# A minibinder for an HxlR family transcriptional regulator

The target is a bacterial HxlR family transcriptional regulator.

Target sequence: MAPHGKAPKKAKKTAPKAVRKSAPRPGRPVRGSATGRPVMALIDLIGRRWVLRILWELRSGPLTFRALQEACGGISPSVLNARLADLKETGLLEHEEAEGYRMTQLGRELTEQLAPLTGWAERWARQLEKSGKA

Starting binder sequence: NLSIEEIREMLRRLDRIIDSLYFELDRYRRKAREEGSEEAERMAERTLAAGKRAMGYYKAFKALLEAKEAAA

The predicted pose of the binder on its target:
């Protein structure tokens, strides 16, 4: 229990509340770019734990919150909720009362653009293995 | 003494309840963030607790279903 004599920012608005920080967006400062270039916002978003896994699990159709948690295995409900909020706020997912979460057209397009990376990563791993870097 | 079909119906109901609760949680969290609403913050806390409880009931009924199916 370290004393909190550092920042007085413990103000009422920052308590351990349900409030979640906004998802990364084009035009806002993000990791690796002070000017908020869109590709860096994308890298920051898809680099968050579970984001790519969630998109992948939704490729065959909608899933409820409970079904997504089960499919992702090991994700806590709180983290899953935050990731789903990130994906909704950036326009990649939507929620429907009867069916749960699904990818938007934009989300499907992103997933298609990312799909070739799997093959590339396998080739990369084989190159590292040949060089003895594995 | 619930039948296999009654447990399946309960699981379907819980699935919909859980989905609705976590959708509401996001809604309250957004409202609290965007409006600075203490009421929305309190509702988010209550909704999260309800979601965790519903997930627990789901897990328990799922285990019960699996046990009954294994015994059949």
């Amino acid at each position: 229990m370290a004393p909190h004599g550092k920042a007085p920012k413990k103000a009422k608005k920052t308590a351990p509340k349900a409030v979640r920080k906004s998802a990364p967006r084009p035009g806002r400062p993000v990791r690796g770019s002070a000017t908020g270039r869109p590709v860096m916002a994308l890298i920051d978003l898809i680099g968050r734990r579970w984001v790519l896994r969630i998109l992948w699990e939704l490729r065959s159709g909608p899933l409820t919150f409970r079904a997504l948690q089960e499919a992702c295995g090991g994700i806590s409900p709180s983290v899953l909720n935050a990731r789903l909020a990130d994906l909704k706020e950036t326009g990649l997912l939507e929620h429907e009362e009867a069916e749960g979460y699904r990818m938007t057209q934009l989300g499907r397009e992103l997933t298609e653009q990312l799909a070739p990376l799997t093959g590339w990563a396998e080739r990369w791993a084989r190159q590292l293995e040949k060089s003895g870097k594995a | 003494n619930l039948s296999i079909e009654e447990i399946r119906e309960m699981l379907r109901r819980l699935d919909r309840i859980i989905d609705s609760l976590y959708f509401e949680l996001d809604r309250y969290r957004r409202k609290a963030r965007e409006e600075g609403s203490e009421e929305a913050e309190r509702m988010a806390e209550r909704t999260l607790a309800a979601g965790k409880r519903a997930m627990g009931y789901y897990k328990a009924f799922k285990a019960l279903l699996e046990a009954k199916e294994a015994a059949a």

All structures and changes in binding described here come from computation, not measurement.

## Design 1: tyrosine in place of Asp19

Of the two, the starting binder (the first template) and the Tyr19 variant, the template is predicted to bind far better. Asp19, in the binder's first helix, rests against the target's Thr64 and hydrogen-bonds to its His95 and Phe65 backbone. With tyrosine, no reliable complex emerges, probably because a bulky ring cannot reproduce a short carboxylate's bonds.

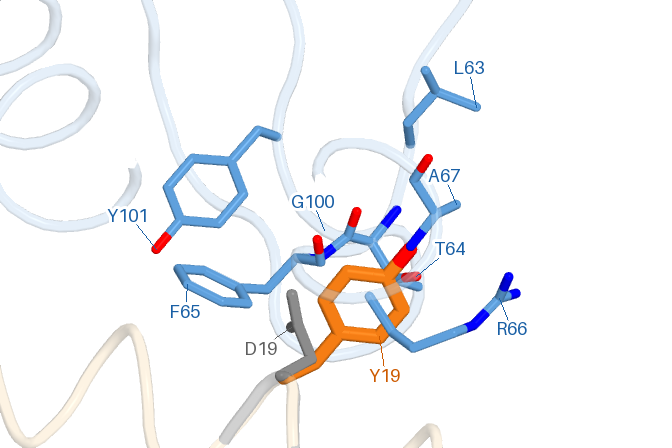
Tyrosine (orange) in place of Asp19 (gray), overlaid on the template's pose, with target residues including Thr64, Phe65 and Arg66 in blue. In every panel, a dashed line is a polar contact in that particular model; some don't hold up in repeat predictions, and the text doesn't count them.

## Design 2: phenylalanine in place of Arg33

When this replacement is modeled, the complex is essentially unaffected. Arg33, late in the first helix, forms a salt bridge with the target's Glu89, whereas phenylalanine finds no lasting partner. The bridge apparently contributes little, and the template stays.

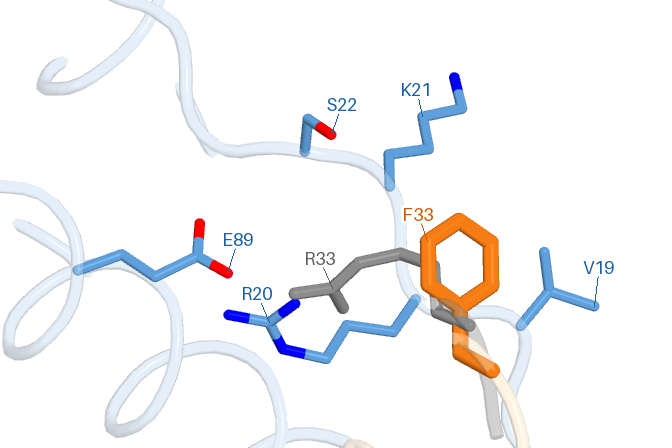
Phenylalanine in place of Arg33, with the target's Val19, Arg20 and Glu89.

## Design 3: glycine in place of Asp26

Bearing glycine here, the binder is predicted to bind more strongly, and it becomes the template. Asp26, in the first helix, lies against the target's Ala85 and pairs with its Lys88. Glycine gives up both, only grazing the target's Asn81, and the binder shifts. Removing the side chain may let the helix settle into a fit worth more than the salt bridge.

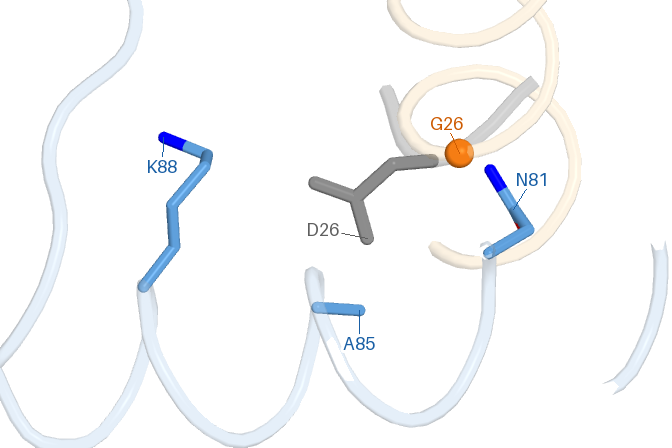
Glycine in place of Asp26, with the target's Asn81, Ala85 and Lys88.

## Design 4: phenylalanine in place of Asp15, glutamate in place of Tyr22, glutamine in place of Arg33

When these replacements are applied, binding should weaken greatly, and the model cannot place the binder with confidence. In the template's first helix, Asp15 bonds to the target's Thr64 and Arg66, while Tyr22 lies against the target's Phe65 and Pro77. Glutamate suits that nonpolar patch poorly, and phenylalanine cannot make aspartate's bonds. Either seems a likelier cause than losing Arg33, which design 2 tolerates.

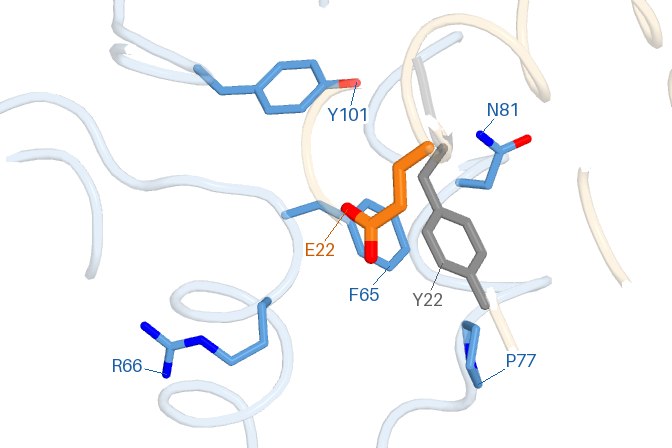
Glutamate in place of Tyr22, overlaid on the template's pose, with the target's Phe65, Pro77 and Asn81.

## Design 5: tryptophan in place of Phe23, valine in place of Gly26, arginine in place of Glu34

There is reason to expect that these replacements make binding much weaker, with no dependable bound arrangement. The template's Phe23 leans on the target's His95, and its Glu34 only brushes the target's Pro16 and Arg20. Tryptophan and valine both add bulk to the binding face and may crowd it, though no replacement is isolated.

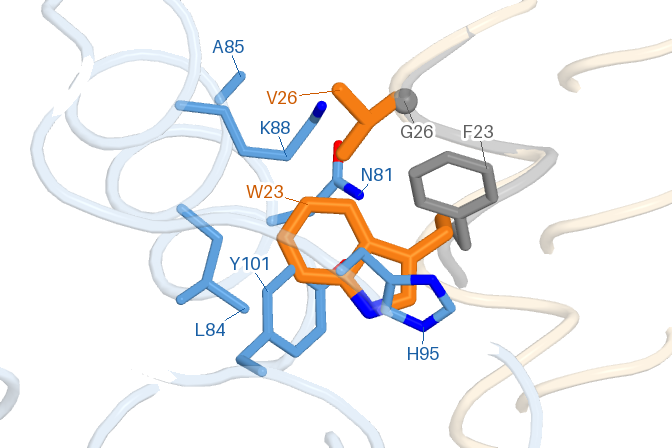
Tryptophan in place of Phe23 and valine in place of Gly26, overlaid on the template's pose, with the target's Ala85, Lys88 and His95.

## Design 6: valine in place of Asp15

Next to the template, this variant is predicted to bind far worse, and its position on the target is uncertain. Valine can offer neither Asp15's hydrogen bond to the target's Thr64 nor its salt bridge with the target's Arg66. As the only change, it suggests that this site needs a polar partner.

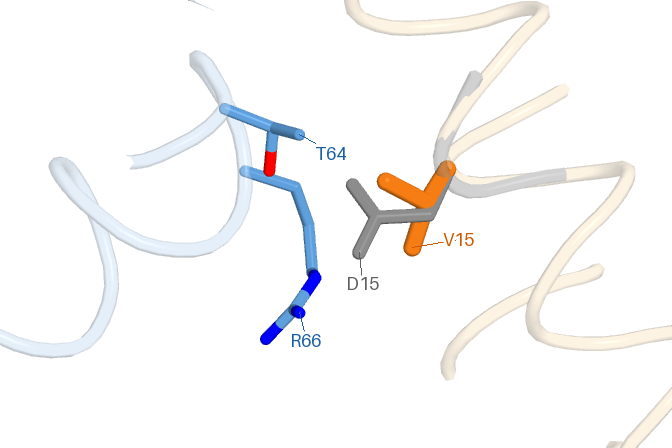
Valine in place of Asp15, overlaid on the template's pose, with the target's Thr64 and Arg66.

## Design 7: aspartate in place of each of Glu34, Glu35 and Met55

Of the two, the template is the better predicted binder. Its Met55, in the second helix, sits against the target's Phe65 and Arg66. Aspartate merely skims the target's Pro77, and the binder moves. Neither Asp34 nor Asp35 holds a contact, but the glutamates made few, so the lost methionine packing is a plausible cause.

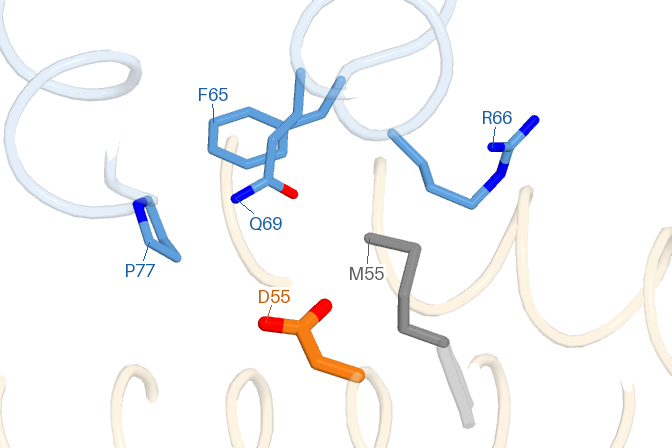
Aspartate in place of Met55, with the target's Phe65, Arg66 and Pro77.

## Design 8: arginine in place of Gly26

When this replacement is modeled, the complex is severely destabilized and has no trustworthy geometry. Gly26 makes only faint contact with the target's Asn81. Arginine probably lacks room here, and it would bring positive charge near the target's Lys88, the former partner of the binder's Asp26.

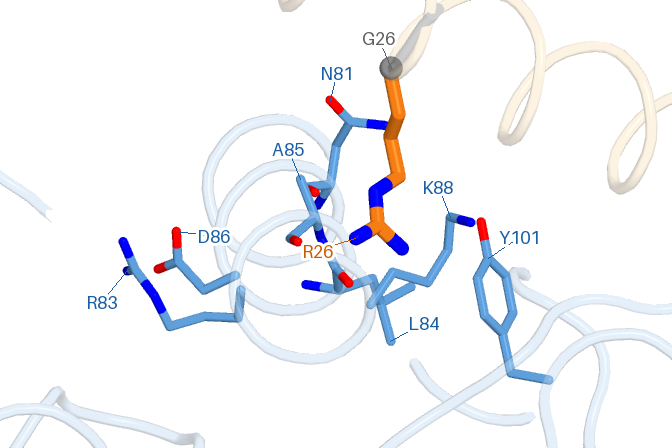
Arginine in place of Gly26, overlaid on the template's pose, with the target's Asn81, Ala85 and Lys88.

## Design 9: tryptophan in place of Phe23, lysine in place of Leu25, phenylalanine in place of Arg30

Bearing these replacements, the binder is expected to bind much less strongly, without a convincing docked position. In the template's first helix, Phe23 meets the target's His95, Leu25 meets its Asn81, and Arg30 grazes its Glu89. Tryptophan is shared with design 5 and may be too large, but it never appears alone.

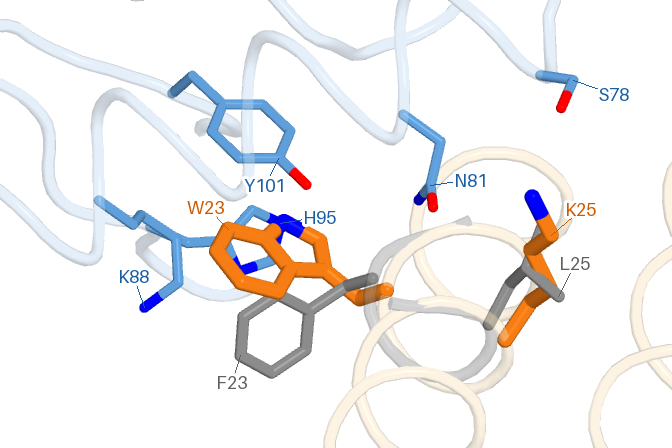
Tryptophan in place of Phe23 and lysine in place of Leu25, overlaid on the template's pose, with the target's Asn81, Lys88 and His95.

## Design 10: glutamine in place of both Glu35 and Met55, phenylalanine in place of Tyr58

When these replacements are applied, binding should remain about the same, so the template stays. Gln55 trades methionine's packing for a hydrogen bond to the target's Gln69. Phe58, also in the second helix, keeps tyrosine's contact with the target's Arg66 but loses the hydrogen bond. The binder's position 35 remains unengaged, and a shift brings its Lys52 against the target's Pro77. Gains may offset losses.

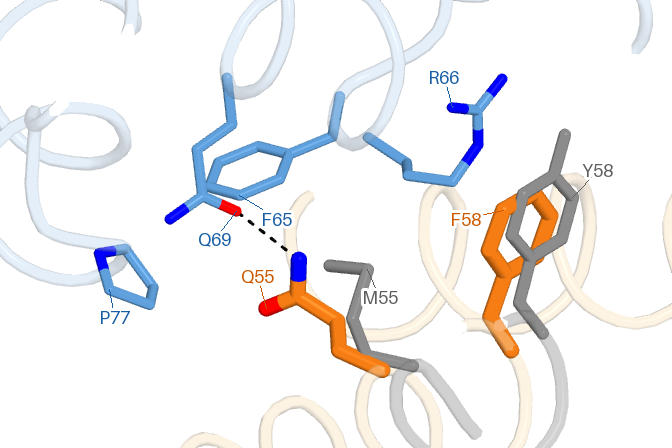
Glutamine in place of Met55 and phenylalanine in place of Tyr58, with the target's Phe65, Arg66 and Gln69.

## Design 11: glutamate in place of Asp15, glutamine in place of Phe23, methionine in place of Gly36

There is reason to expect far weaker binding, and no reliable complex forms. Glutamate keeps the charge of Asp15 but may be too long for the bond to the target's Thr64. Glutamine removes the ring beside the target's His95. Methionine may strain the binder's loop, where Gly36 brushes the target's Pro16. These effects cannot be separated.

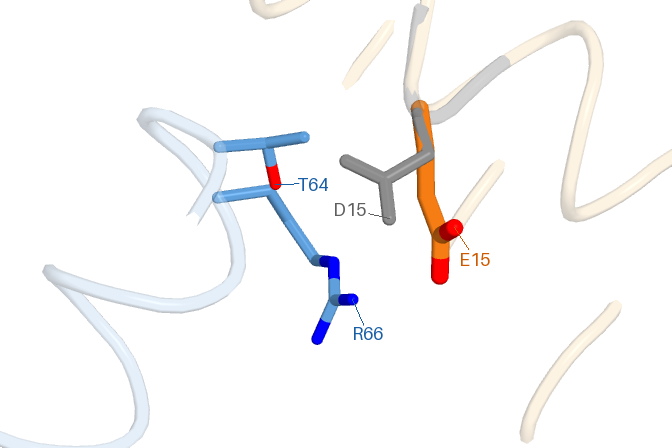
Glutamate in place of Asp15, overlaid on the template's pose, with the target's Thr64 and Arg66.

## Design 12: lysine in place of Arg33, phenylalanine in place of Met55, leucine in place of Tyr58

Next to the template, this variant binds far worse in the model, with its placement unresolved. Lysine keeps the charge facing the target's Glu89, so suspicion falls on the second helix. A rigid ring may not fit where Met55 meets the target's Phe65 and Arg66, and leucine lacks the flat face that Tyr58 offers that arginine.

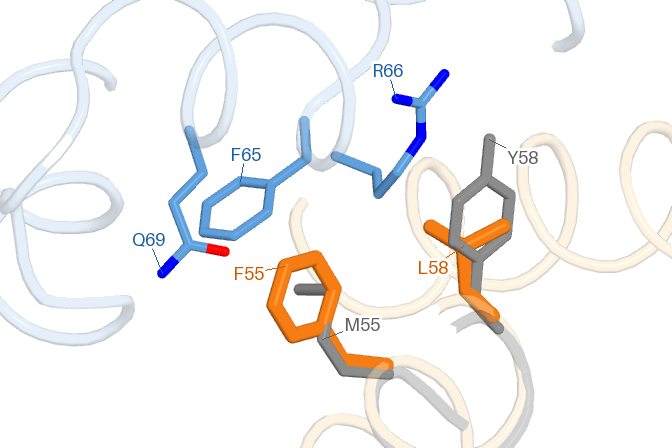
Phenylalanine in place of Met55 and leucine in place of Tyr58, overlaid on the template's pose, with the target's Phe65, Arg66 and Gln69.

## Design 13: phenylalanine in place of Leu25, proline in place of Glu34, aspartate in place of Glu35

Of the two, the template is computed to bind better. Phe25 keeps leucine's contact with the target's Asn81, and Asp35 stays unengaged. The binder shifts, bringing Pro34 and Arg33 against the target's Val19. Arg33 loses its bridge to the target's Glu89, and the binder's Met55 leaves the target's Phe65. Proline may distort the end of the first helix.

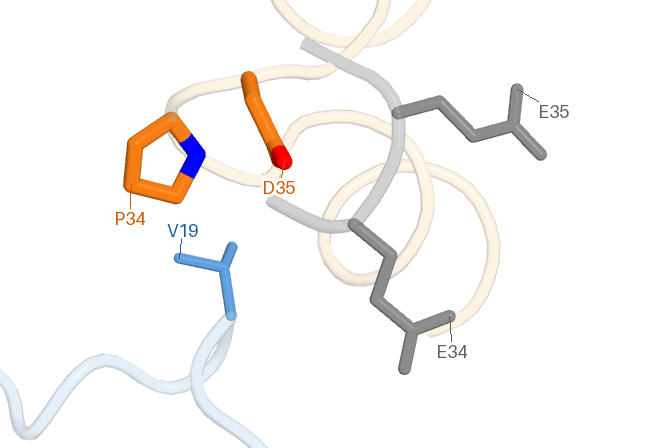
Proline in place of Glu34 and aspartate in place of Glu35, with the template overlaid on the new pose and the target's Val19.

## Design 14: glutamine in place of Arg29

When this replacement is modeled, the complex is about as stable as before, and the template stays. Arg29, in the first helix, hydrogen-bonds to the target's Ser78 and Asn81. Glutamine only skims Asn81, and the binder's Leu25 loses contact with it. These interactions seem dispensable.

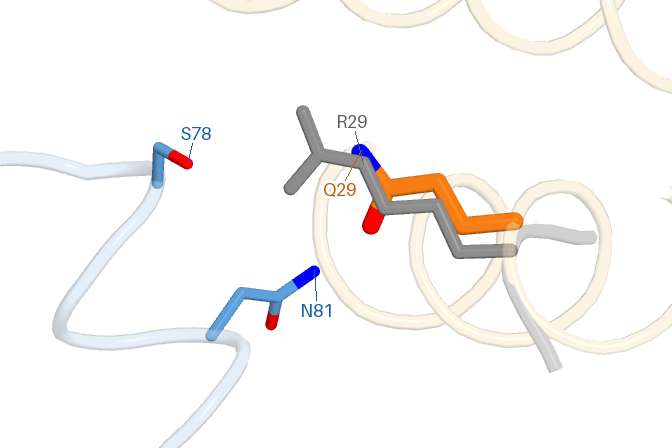
Glutamine in place of Arg29, with the target's Ser78 and Asn81.

## Design 15: arginine in place of Asp19, alanine in place of Gly26, isoleucine in place of Met55

Bearing these replacements, the binder is predicted to bind far less strongly and finds no credible placement. Arginine cannot accept the hydrogen bond that Asp19 takes from the target's Phe65 backbone, which could suffice to explain the result, given design 1. Alanine adds bulk near the target's Asn81 and isoleucine adds branching near its Phe65, with unknown individual effects.

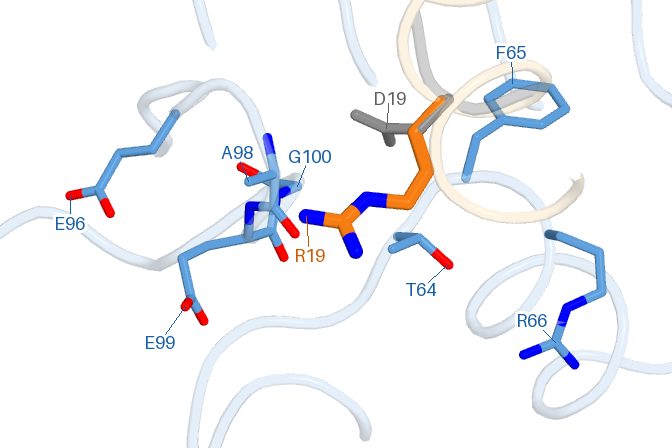
Arginine in place of Asp19, overlaid on the template's pose, with the target's Thr64, Phe65 and Arg66.

## Design 16: lysine in place of Ile17, arginine in place of Ser20, aspartate in place of Lys59

When these replacements are applied, binding should strengthen, and this design becomes the template. None of the old residues holds a lasting contact. Lys17 makes none either, Arg20 brushes the target's Glu97, and Asp59, in the second helix, forms a salt bridge with the target's Arg66. That arginine leaves the binder's Asp15 and Ile18. Meanwhile the binder's Tyr22, Arg30 and Met55 gain packing against the target's Asn81, Glu89 and Pro77, respectively. Reversing the charge near Arg66 is a plausible cause, though it is not isolated.

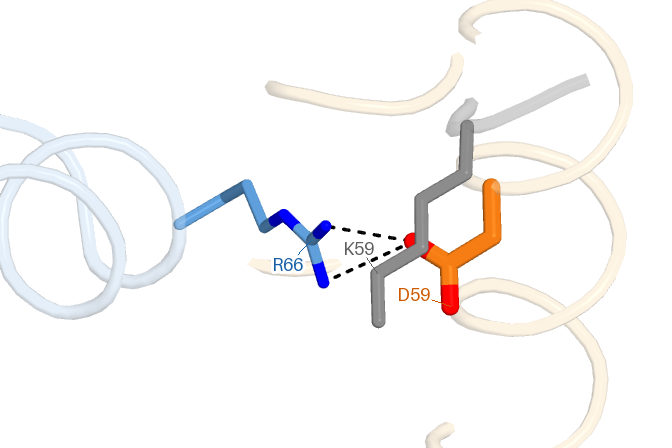
Aspartate in place of Lys59, with the target's Arg66.

## Design 17: glutamine in place of Arg29, on the new template

There is reason to expect that this replacement makes binding neither stronger nor weaker, so it is not kept. Arg29 now only grazes the target's Asn81, and glutamine lightly touches the target's Asn81 and Val19. There appears to be little to lose.

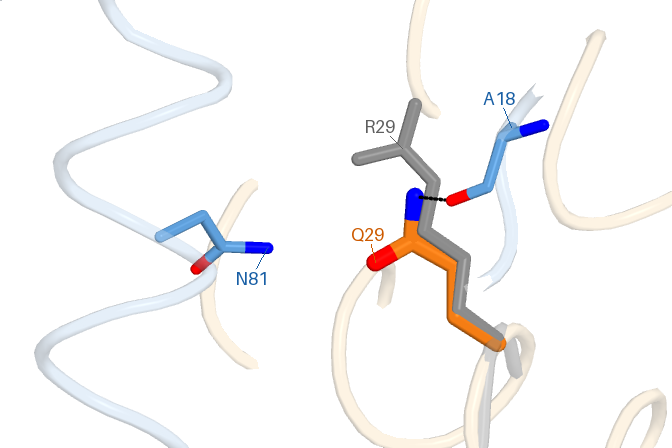
Glutamine in place of Arg29, with the template overlaid on the new pose and the target's Ala18 and Asn81.

## The final binder

The best binder is design 16, carrying Lys17, Arg20, Gly26 and Asp59. It is predicted to bind far better than the starting binder, with a confidently modeled interface.

Final sequence: NLSIEEIREMLRRLDRKIDRLYFELGRYRRKAREEGSEEAERMAERTLAAGKRAMGYYDAFKALLEAKEAAA

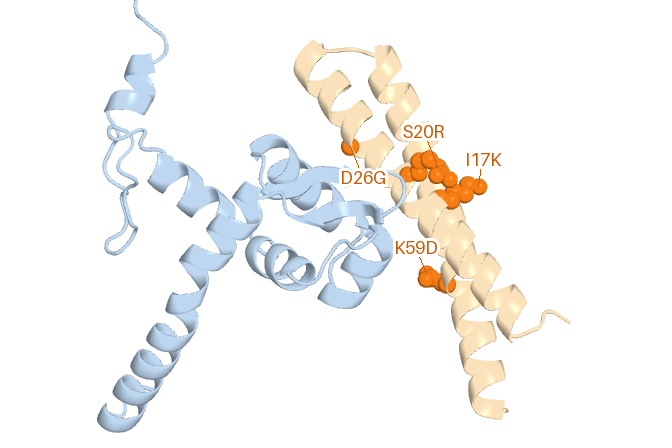
The final complex, with the target pale blue, the binder pale orange and the side chains that differ from the start as orange spheres.

## What this target wants from a binder

On the binder's first helix, the predictions favor short acidic side chains: Asp15 for the target's Thr64, and Asp19 for its Phe65 backbone and His95. They favor keeping Tyr22 against the target's Phe65, Pro77 and Asn81, and Phe23 against its Lys88 and His95, although these rings are only replaced alongside other residues. At binder position 26, glycine is preferred even to a salt-bridging aspartate.

On the second helix, the favored arrangement surrounds the target's Arg66 with flexible Met55, an aromatic ring at 58 and acidic Asp59, while the binder's Lys62 pairs with the target's Glu70. Gln55 and Phe58 are tolerated together, and binder positions 29 and 33 appear forgiving.

The predictions argue most directly against valine at binder position 15, tyrosine at 19 and arginine at 26. Combined replacements also counsel caution with tryptophan at 23, proline at 34, and aspartate or phenylalanine at 55.